Student: A phenylalanine lies on a strand of our target, an avidin family protein from Photorhabdus, facing two helices of a 93-residue minibinder.

The target is: MLLEEIIRKSVATKRMIGLDNIDSNNADISGKWANELGSTIEIIQPNKSAFFTGKYISAVSAGGGSTTGSITGNICGNLIVFLVNWDEYAAITSWVGQIDINSPFIVTTQTTTAKNSFPEKITTLWMMTSRPEDIKDEWASINSGTDTFHRINK

The starting binder is: SREVEELQEEFDELDRIAQRRMREFRAAKNPDPDLLRILEVYLKAARQLRQAVDKLPEFSPEARQLMIQALNRFAVALRQDLEEAAKEIAALN

Modelled complex:
């Protein structure tokens, strides 16, 4: 299936269900989040900024090591993309996903009141690229998976 | 590769543009602290993305091309936001 066909189908679906008028204000994801494995991200996102930065800290193993990296990302409404440049090895991981938070930036009284009491999450797919052991291994060093982050209060 | 060098040059230019926006902001009559925080994020993003570009020669050619395309999209978005920031700073005078 060609990318153009995927885009055309996505646009048609959004028109059928009324999502083609997405709010232009970006979600506020500042602060700390954790995934189901205990890894954490800390996001620095000033008000209204599409760009954000941050830090990723993977869960500490029983052997005492941890892995960290810098976060750079961009938000369009409730859609998110970010990458982690890992501090100590030749790898980059990217995440693409969707943000679900309780308090949208622009609200109407009817809509906001009805939707303000669910657990906040960022649902993602990730892809990691690293240096291959053999340069002839075109795609052998690319891995993918899923990840869900939930906001941590303090 | 030439594509990696061009991307390094682009993020170095975006760093210079972000620094110019910061100087223009400091000269404005009616400073807006929210805008200062946004400009600080733009500068940090340019620098972090520049560091990510530096890893690209270590990747396989196909993975490197995928990452070049993604990093170019970040560069375009950051350039557009820095251009919009210039208008917002001018409005502070």
């Amino acid at each position: 299936m060609l990318l153009e066909e995927i885009i055309r189908k996505s646009v048609a679906t959004k028109r059928m269900i009324g999502l083609d008028n997405i709010d232009s204000n970006n979600a506020d994801i500042s602060g700390k989040w954790a995934n189901e494995l205990g890894s954490t991200i800390e996001i620095i996102q000033p008000n209204k900024s599409a760009f954000f930065t941050g830090k990723y800290i993977s869960a500490v193993s029983a052997g005492g090591g941890s892995t960290t990296g810098s976060i750079t990302g961009n938000i369009c409404g409730n859609l998110i993309v970010f990458l982690v440049n890992w501090d100590e090895y030749a790898a980059i991981t990217s995440w693409v996903g969707q943000i679900d938070i309780n308090s949208p930036f622009i609200v109407t009284t009817q809509t906001t009141t009805a939707k303000n009491s669910f657990p906040e999450k960022i649902t993602t797919l990730w892809m990691m690229t690293s240096r291959p052991e053999d340069i002839k291994d075109e795609w052998a060093s690319i891995n993918s998976g899923t990840d869900t982050f939930h906001r941590i209060n303090k | 590769s030439r594509e990696v060098e061009e991307l390094q040059e682009e993020f170095d230019e975006l760093d210079r543009i972000a620094q110019r926006r910061m100087r223009e902001f400091r000269a404005a009559k009616n400073p807006d602290p929210d805008l200062l925080r946004i400009l600080e994020v733009y500068l940090k993003a340019a620098r972090q993305l520049r560091q990510a570009v530096d890893k690209l020669p270590e990747f396989s050619p196909e993975a490197r091309q995928l990452m070049i395309q993604a990093l170019n999209r970040f560069a375009v978005a950051l350039r557009q936001d820095l251009e919009e920031a210039a208008k917002e700073i001018a409005a502070l005078n």

How are changes to the binder judged?

Tutor: Each variant is compared with the working design, the best so far. Both structures and binding changes come from computation rather than lab measurement, including the packing around that target residue, Phe51.

Student: Does the Phe74Ile variant lose or gain affinity relative to the start?

Tutor: It is predicted to lose a great deal. Phe74, on binder helix 3, rests against target Phe51, Gly73, Val81 and Leu83. With isoleucine, the binder has no reliable placement. The branched side chain may fit this largely nonpolar patch poorly.

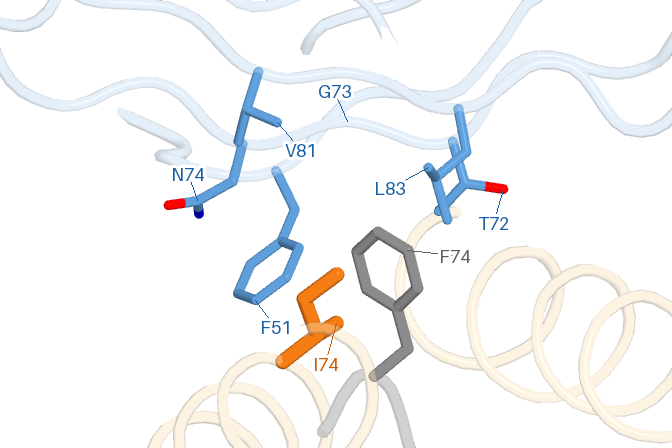
Phe74Ile near target Phe51, Val81 and Leu83, with the old side chain gray, the new one orange and target residues blue. Dashes in these pictures mark polar contacts in a single prediction; the text follows the consensus of the predictions, so the two can differ.

Student: Say we make Lys44His and Phe74Tyr. Gain, loss or no real change?

Tutor: A large predicted loss. Binder Lys44 touches target Thr53 beforehand, but the variant's pose is too uncertain to read contacts from. Tyrosine's hydroxyl may be awkward to accommodate, though either change could be responsible.

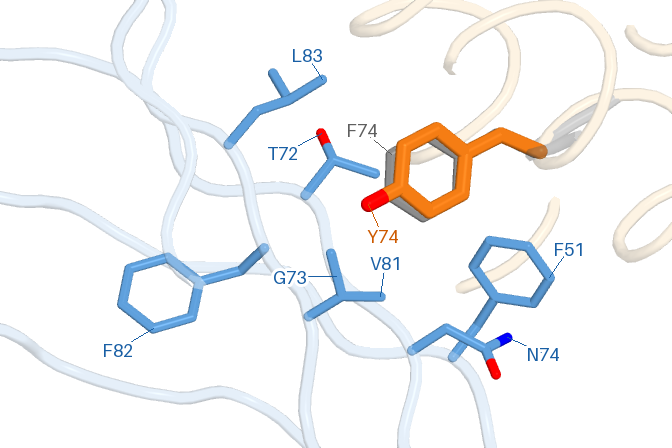
Phe74Tyr laid onto the earlier pose, near target Phe51, Val81 and Leu83.

Student: Does binding get worse or better with Glu62Lys?

Tutor: Better, the prediction says. Glu62, on binder helix 3, puts a negative charge close to target Glu138. Lysine keeps the packing against target Glu138 and Trp139 and probably relieves that repulsion. This becomes the working design.

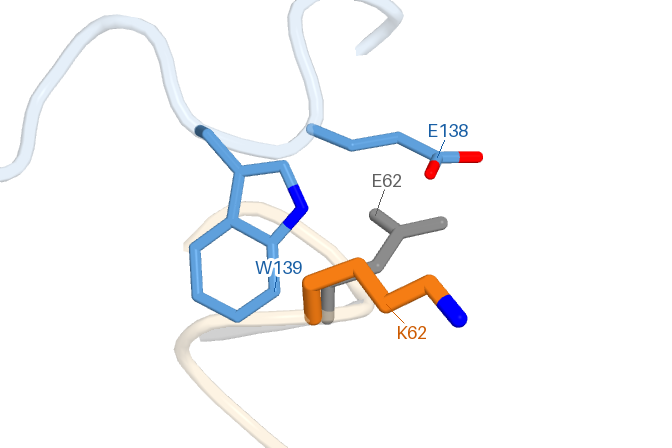
Glu62Lys beside target Glu138 and Trp139.

Student: Do Ile38Phe and Phe74Tyr together lose or gain affinity?

Tutor: They lose heavily in predicted affinity. Ile38, on binder helix 2, sits against target Pro46 in the working design, whereas the variant yields no trustworthy pose. Tyrosine at 74 is again suspect, but again it has company.

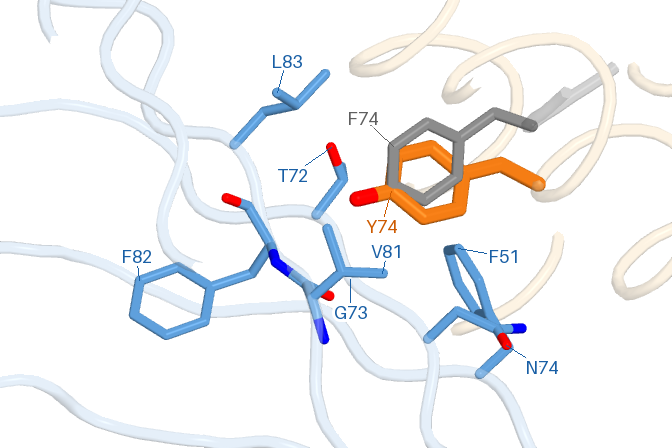
Phe74Tyr near target Phe51, Gly73 and Leu83.

Student: Suppose we introduce Arg37Glu, Ala52Leu and Arg73Phe. Gain, loss or no real change?

Tutor: A predicted gain, and all three are kept. Binder Leu52 retains alanine's contact with target Asn85 and also reaches Leu83 and Ile92. Binder Phe73 meets target Asn74, where arginine has no consistent partner, and Glu37 stays against target Pro46. Elsewhere, the backbone of binder Asp34 gains a hydrogen bond to target Asn47, while binder Gln48 leaves target Ser70. Added packing may help, but no single change can take the credit.

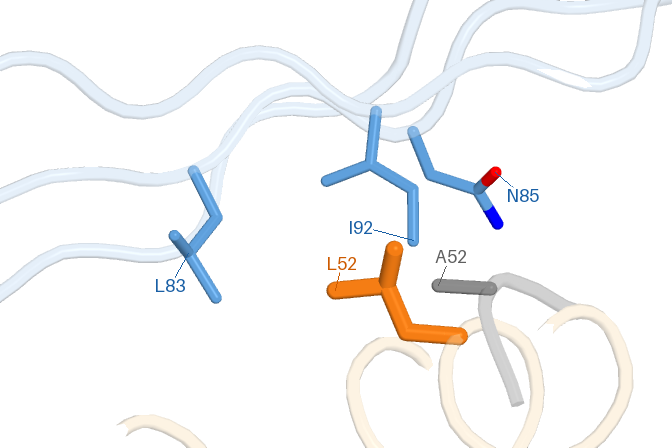
Ala52Leu beside target Leu83, Asn85 and Ile92.

Student: Is binding worse or better with Glu58Gly and Asp81Glu?

Tutor: Better, as modelled, so both carry forward. Binder position 58 gives up its salt bridge with target Arg131, leaving glycine to graze that loop. The longer Glu81 settles against target Ala50 and Phe51, which aspartate hardly reaches. That reach may explain the gain, and the salt bridge appears dispensable here.

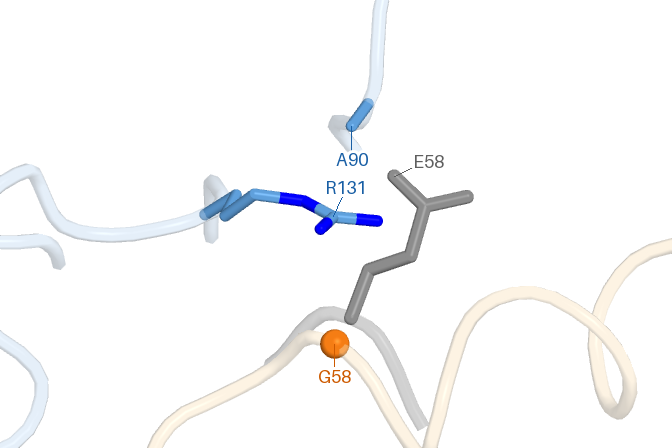
Glu58Gly beside target Ala90 and Arg131.

Student: Does a variant with Leu52Ala and Ala70Val lose or gain affinity?

Tutor: It gains predicted affinity and becomes the working design. Back as alanine, binder position 52 touches only target Asn85. Val70 brushes target Leu83 and Ser94, where Ala70 has no steady contact. Binder Leu49, Met67 and Phe74 pick up target Leu83, Thr129 and Phe82, respectively, so perhaps the helices seat better with the bulk redistributed.

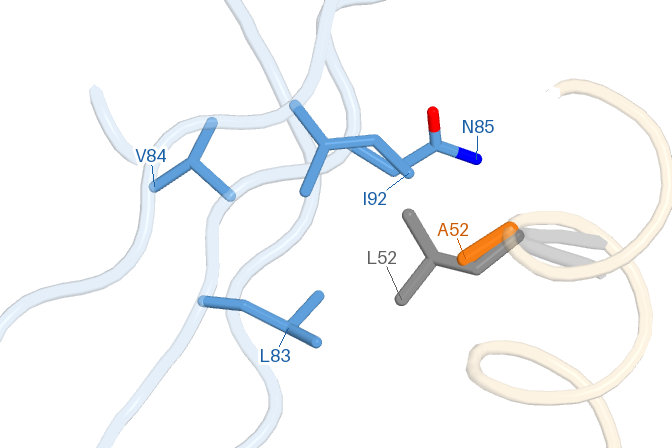
Leu52Ala beside target Leu83, Asn85 and Ile92.

Student: Say we add Ala77Leu and Glu81Ile. Gain, loss or no real change?

Tutor: A predicted loss, so neither stays. Binder Leu77 keeps target Phe51 and adds Asn74, but binder Phe73 and Phe74 lose that asparagine. Ile81 keeps target Phe51 and drops Ala50. Leucine may crowd its neighbours, and a new hydrogen bond from binder Glu37 to target Asn47 does not appear to compensate.

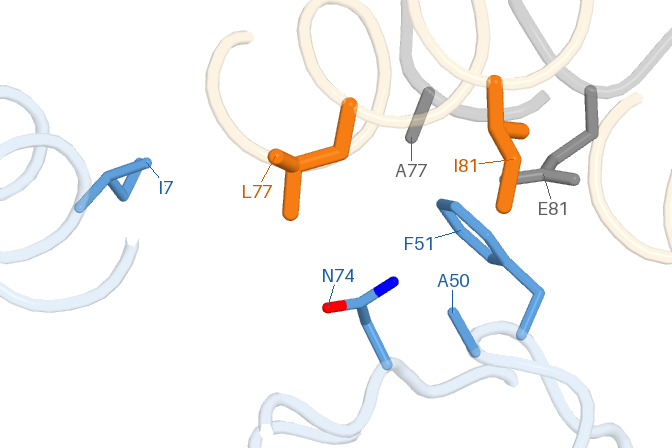
Glu81Ile and Ala77Leu near target Ala50, Phe51 and Asn74.

Student: Does binding get worse or better with Tyr42His and Phe74Ser?

Tutor: Far worse, by prediction. Both original binder rings lean on target Phe51, and their smaller replacements only skim it. Serine also abandons target Gly73, Val81, Phe82 and Leu83. Thinning the packing at both positions at once may be the cause.

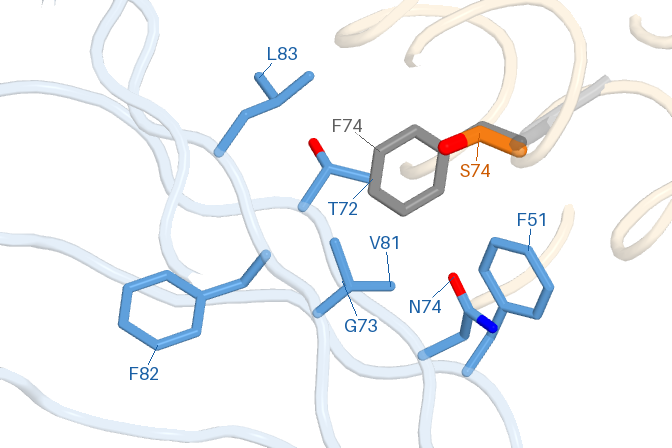
Phe74Ser near target Phe51, Asn74 and Leu83.

Student: With Leu66Val and Phe74Asp, is affinity lost or gained?

Tutor: Neither, as computed, and the working design stands. Binder position 66 still touches target Met127. Asp74 trades all the ring's packing for a hydrogen bond to target Asn74. That bond might compensate in part, but the contacts do not really explain why so much lost packing is tolerated.

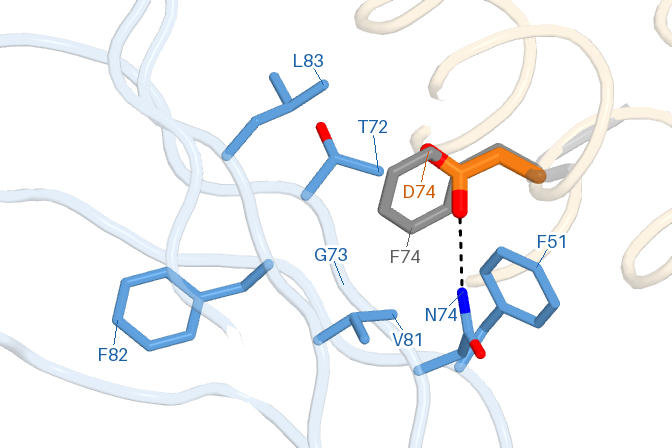
Phe74Asp near target Phe51, Asn74 and Val81.

Student: Suppose we make Ser60Tyr and Phe74Trp. Gain, loss or no real change?

Tutor: A large predicted loss, with no dependable pose. Ser60, in the binder loop between helices 2 and 3, normally hydrogen-bonds to the backbone of target Glu138. Tyrosine may disrupt that bond, or tryptophan may overfill the patch beside target Phe51.

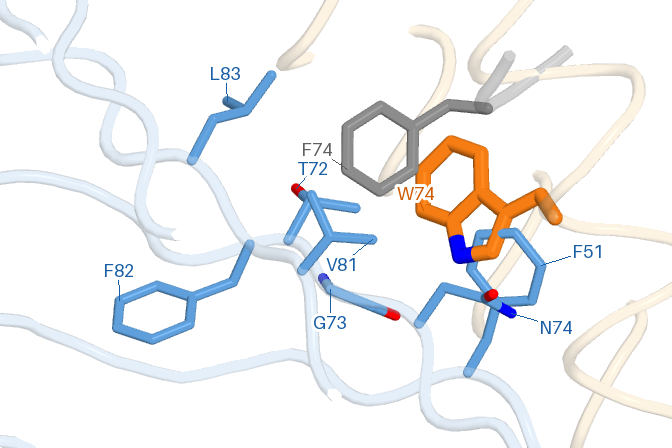
Phe74Trp laid onto the earlier pose, near target Phe51, Val81 and Leu83.

Student: Is binding worse or better with Asp34Leu and Gly58Lys?

Tutor: Most likely neither, going by the prediction, so they are not kept. Binder Leu34 stays against target Asn47 without the backbone hydrogen bond. Lys58, like glycine, scarcely touches target Arg131 and Pro132. Both positions seem peripheral.

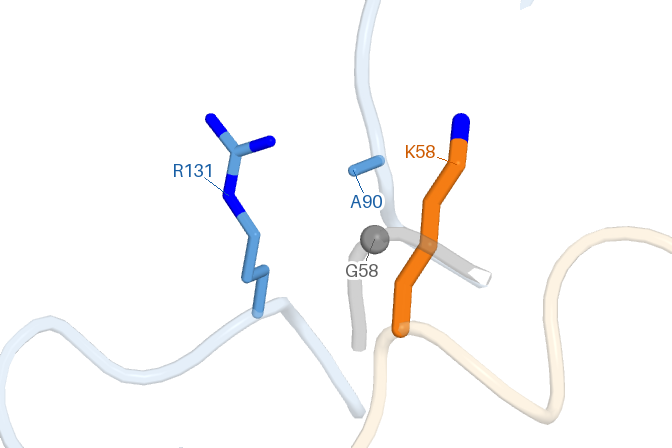
Gly58Lys beside target Ala90 and Arg131.

Student: Do Lys55Phe and Ser60Glu lose or gain affinity?

Tutor: They are predicted to lose a lot. Lys55, on binder helix 2, hydrogen-bonds to target Asn85 and the backbones of Trp86, Tyr89 and Ala91. Phenylalanine cannot donate those bonds and keeps only the contact with target Ile92. Glu60 still touches target Glu138 but loses serine's bond to its backbone. The missing hydrogen bonds probably matter, though the two effects cannot be separated.

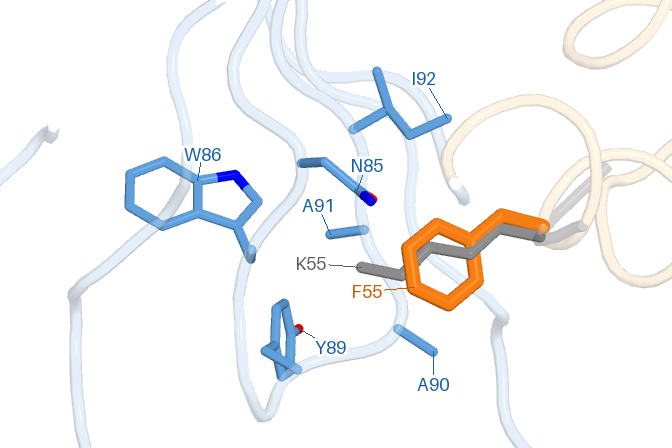
Lys55Phe near target Asn85, Trp86, Tyr89, Ala91 and Ile92.

Student: Say we combine Glu37Trp, Val41Ala and Phe74Leu. Gain, loss or no real change?

Tutor: A large computed loss. Binder Trp37 and Ala41 remain on target Pro46, but alanine loses valine's hold on target Phe51 and Phe52. Of the ring's target partners, Leu74 retains only Phe51. Sparser packing over these strands is a plausible cause, despite a new contact between binder Leu71 and target Leu83.

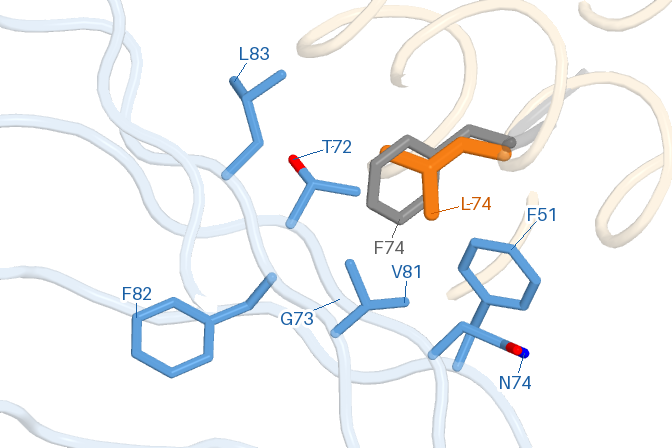
Phe74Leu near target Phe51, Val81 and Leu83.

Student: Does binding get worse or better with Ala52Val and Phe74His?

Tutor: Worse, in the prediction. Binder Val52 adds target Ile92, while His74 holds only target Val81 and Leu83, losing Phe51 among others. Binder Leu49 also comes off target Leu83. Either the smaller, more polar ring or the extra bulk at 52 could unsettle the fit.

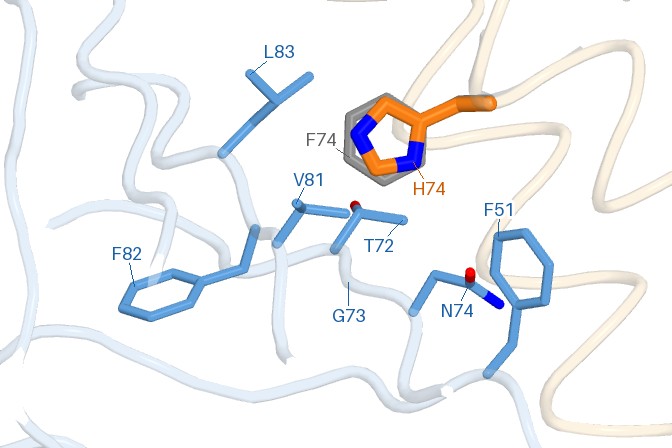
Phe74His near target Phe51, Val81 and Leu83.

Student: Do Val41Thr and Pro61Asn lose or gain affinity?

Tutor: Neither gain nor loss is predicted, and the working design stays. Binder Thr41 has much the same shape as valine, which probably explains why it keeps target Pro46, Phe51 and Phe52. Binder position 61 merely loses a glancing contact with target Ile135.

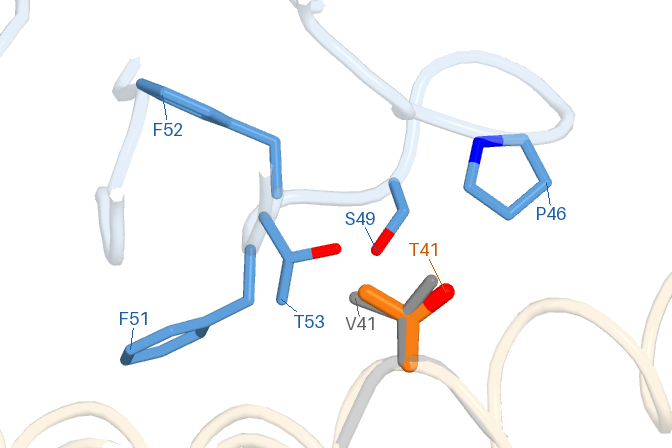
Val41Thr, with the old binder laid onto the new pose, near target Pro46, Phe51 and Phe52.

Student: Which design comes out best overall?

Tutor: The one carrying Arg37Glu, Glu58Gly, Glu62Lys, Ala70Val, Arg73Phe and Asp81Glu, with position 52 back at alanine. It is predicted to bind far better than the start.

Its sequence is: SREVEELQEEFDELDRIAQRRMREFRAAKNPDPDLLEILEVYLKAARQLRQAVDKLPGFSPKARQLMIQVLNFFAVALRQELEEAAKEIAALN

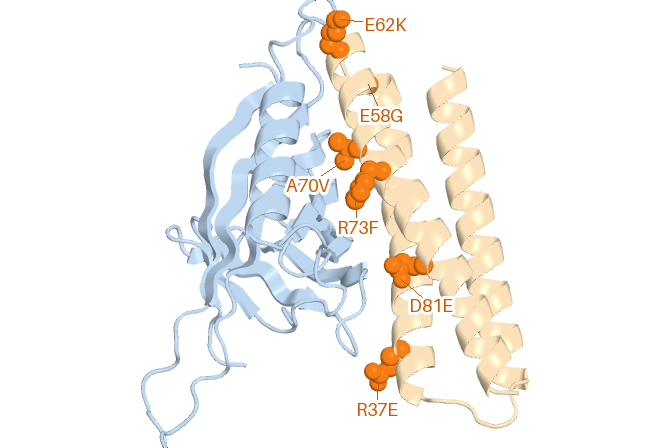
The whole final complex, with the target pale blue, the binder pale orange and side chains that differ from the start as orange spheres.

Student: So what does this target want from a binder?

Tutor: The predictions favor nonpolar packing around target Phe51 and the neighbouring strands, supplied by binder Val41, Tyr42, Leu49, Phe74, Ala77 and Leu78. Threonine also seems to serve at 41. Phenylalanine is the best-supported choice at 74: isoleucine alone does far worse, and other replacements lose in their combinations, except aspartate paired with Leu66Val.

They also favor keeping the hydrogen bonds of binder Lys55 and Ser60, and placing lysine rather than glutamate at 62, near target Glu138. Binder Gln48 adds hydrogen bonds, and Phe59 and Met67 cover target Ile92, though no variant tests them. Phe73, Glu81, and Val70 with a small Ala52 have support only as parts of combined changes. The modelled results argue against stripping the packing from target Phe51 at several positions, pairing Leu77 with Ile81, or replacing the hydrogen-bond donors at 55 and 60 together.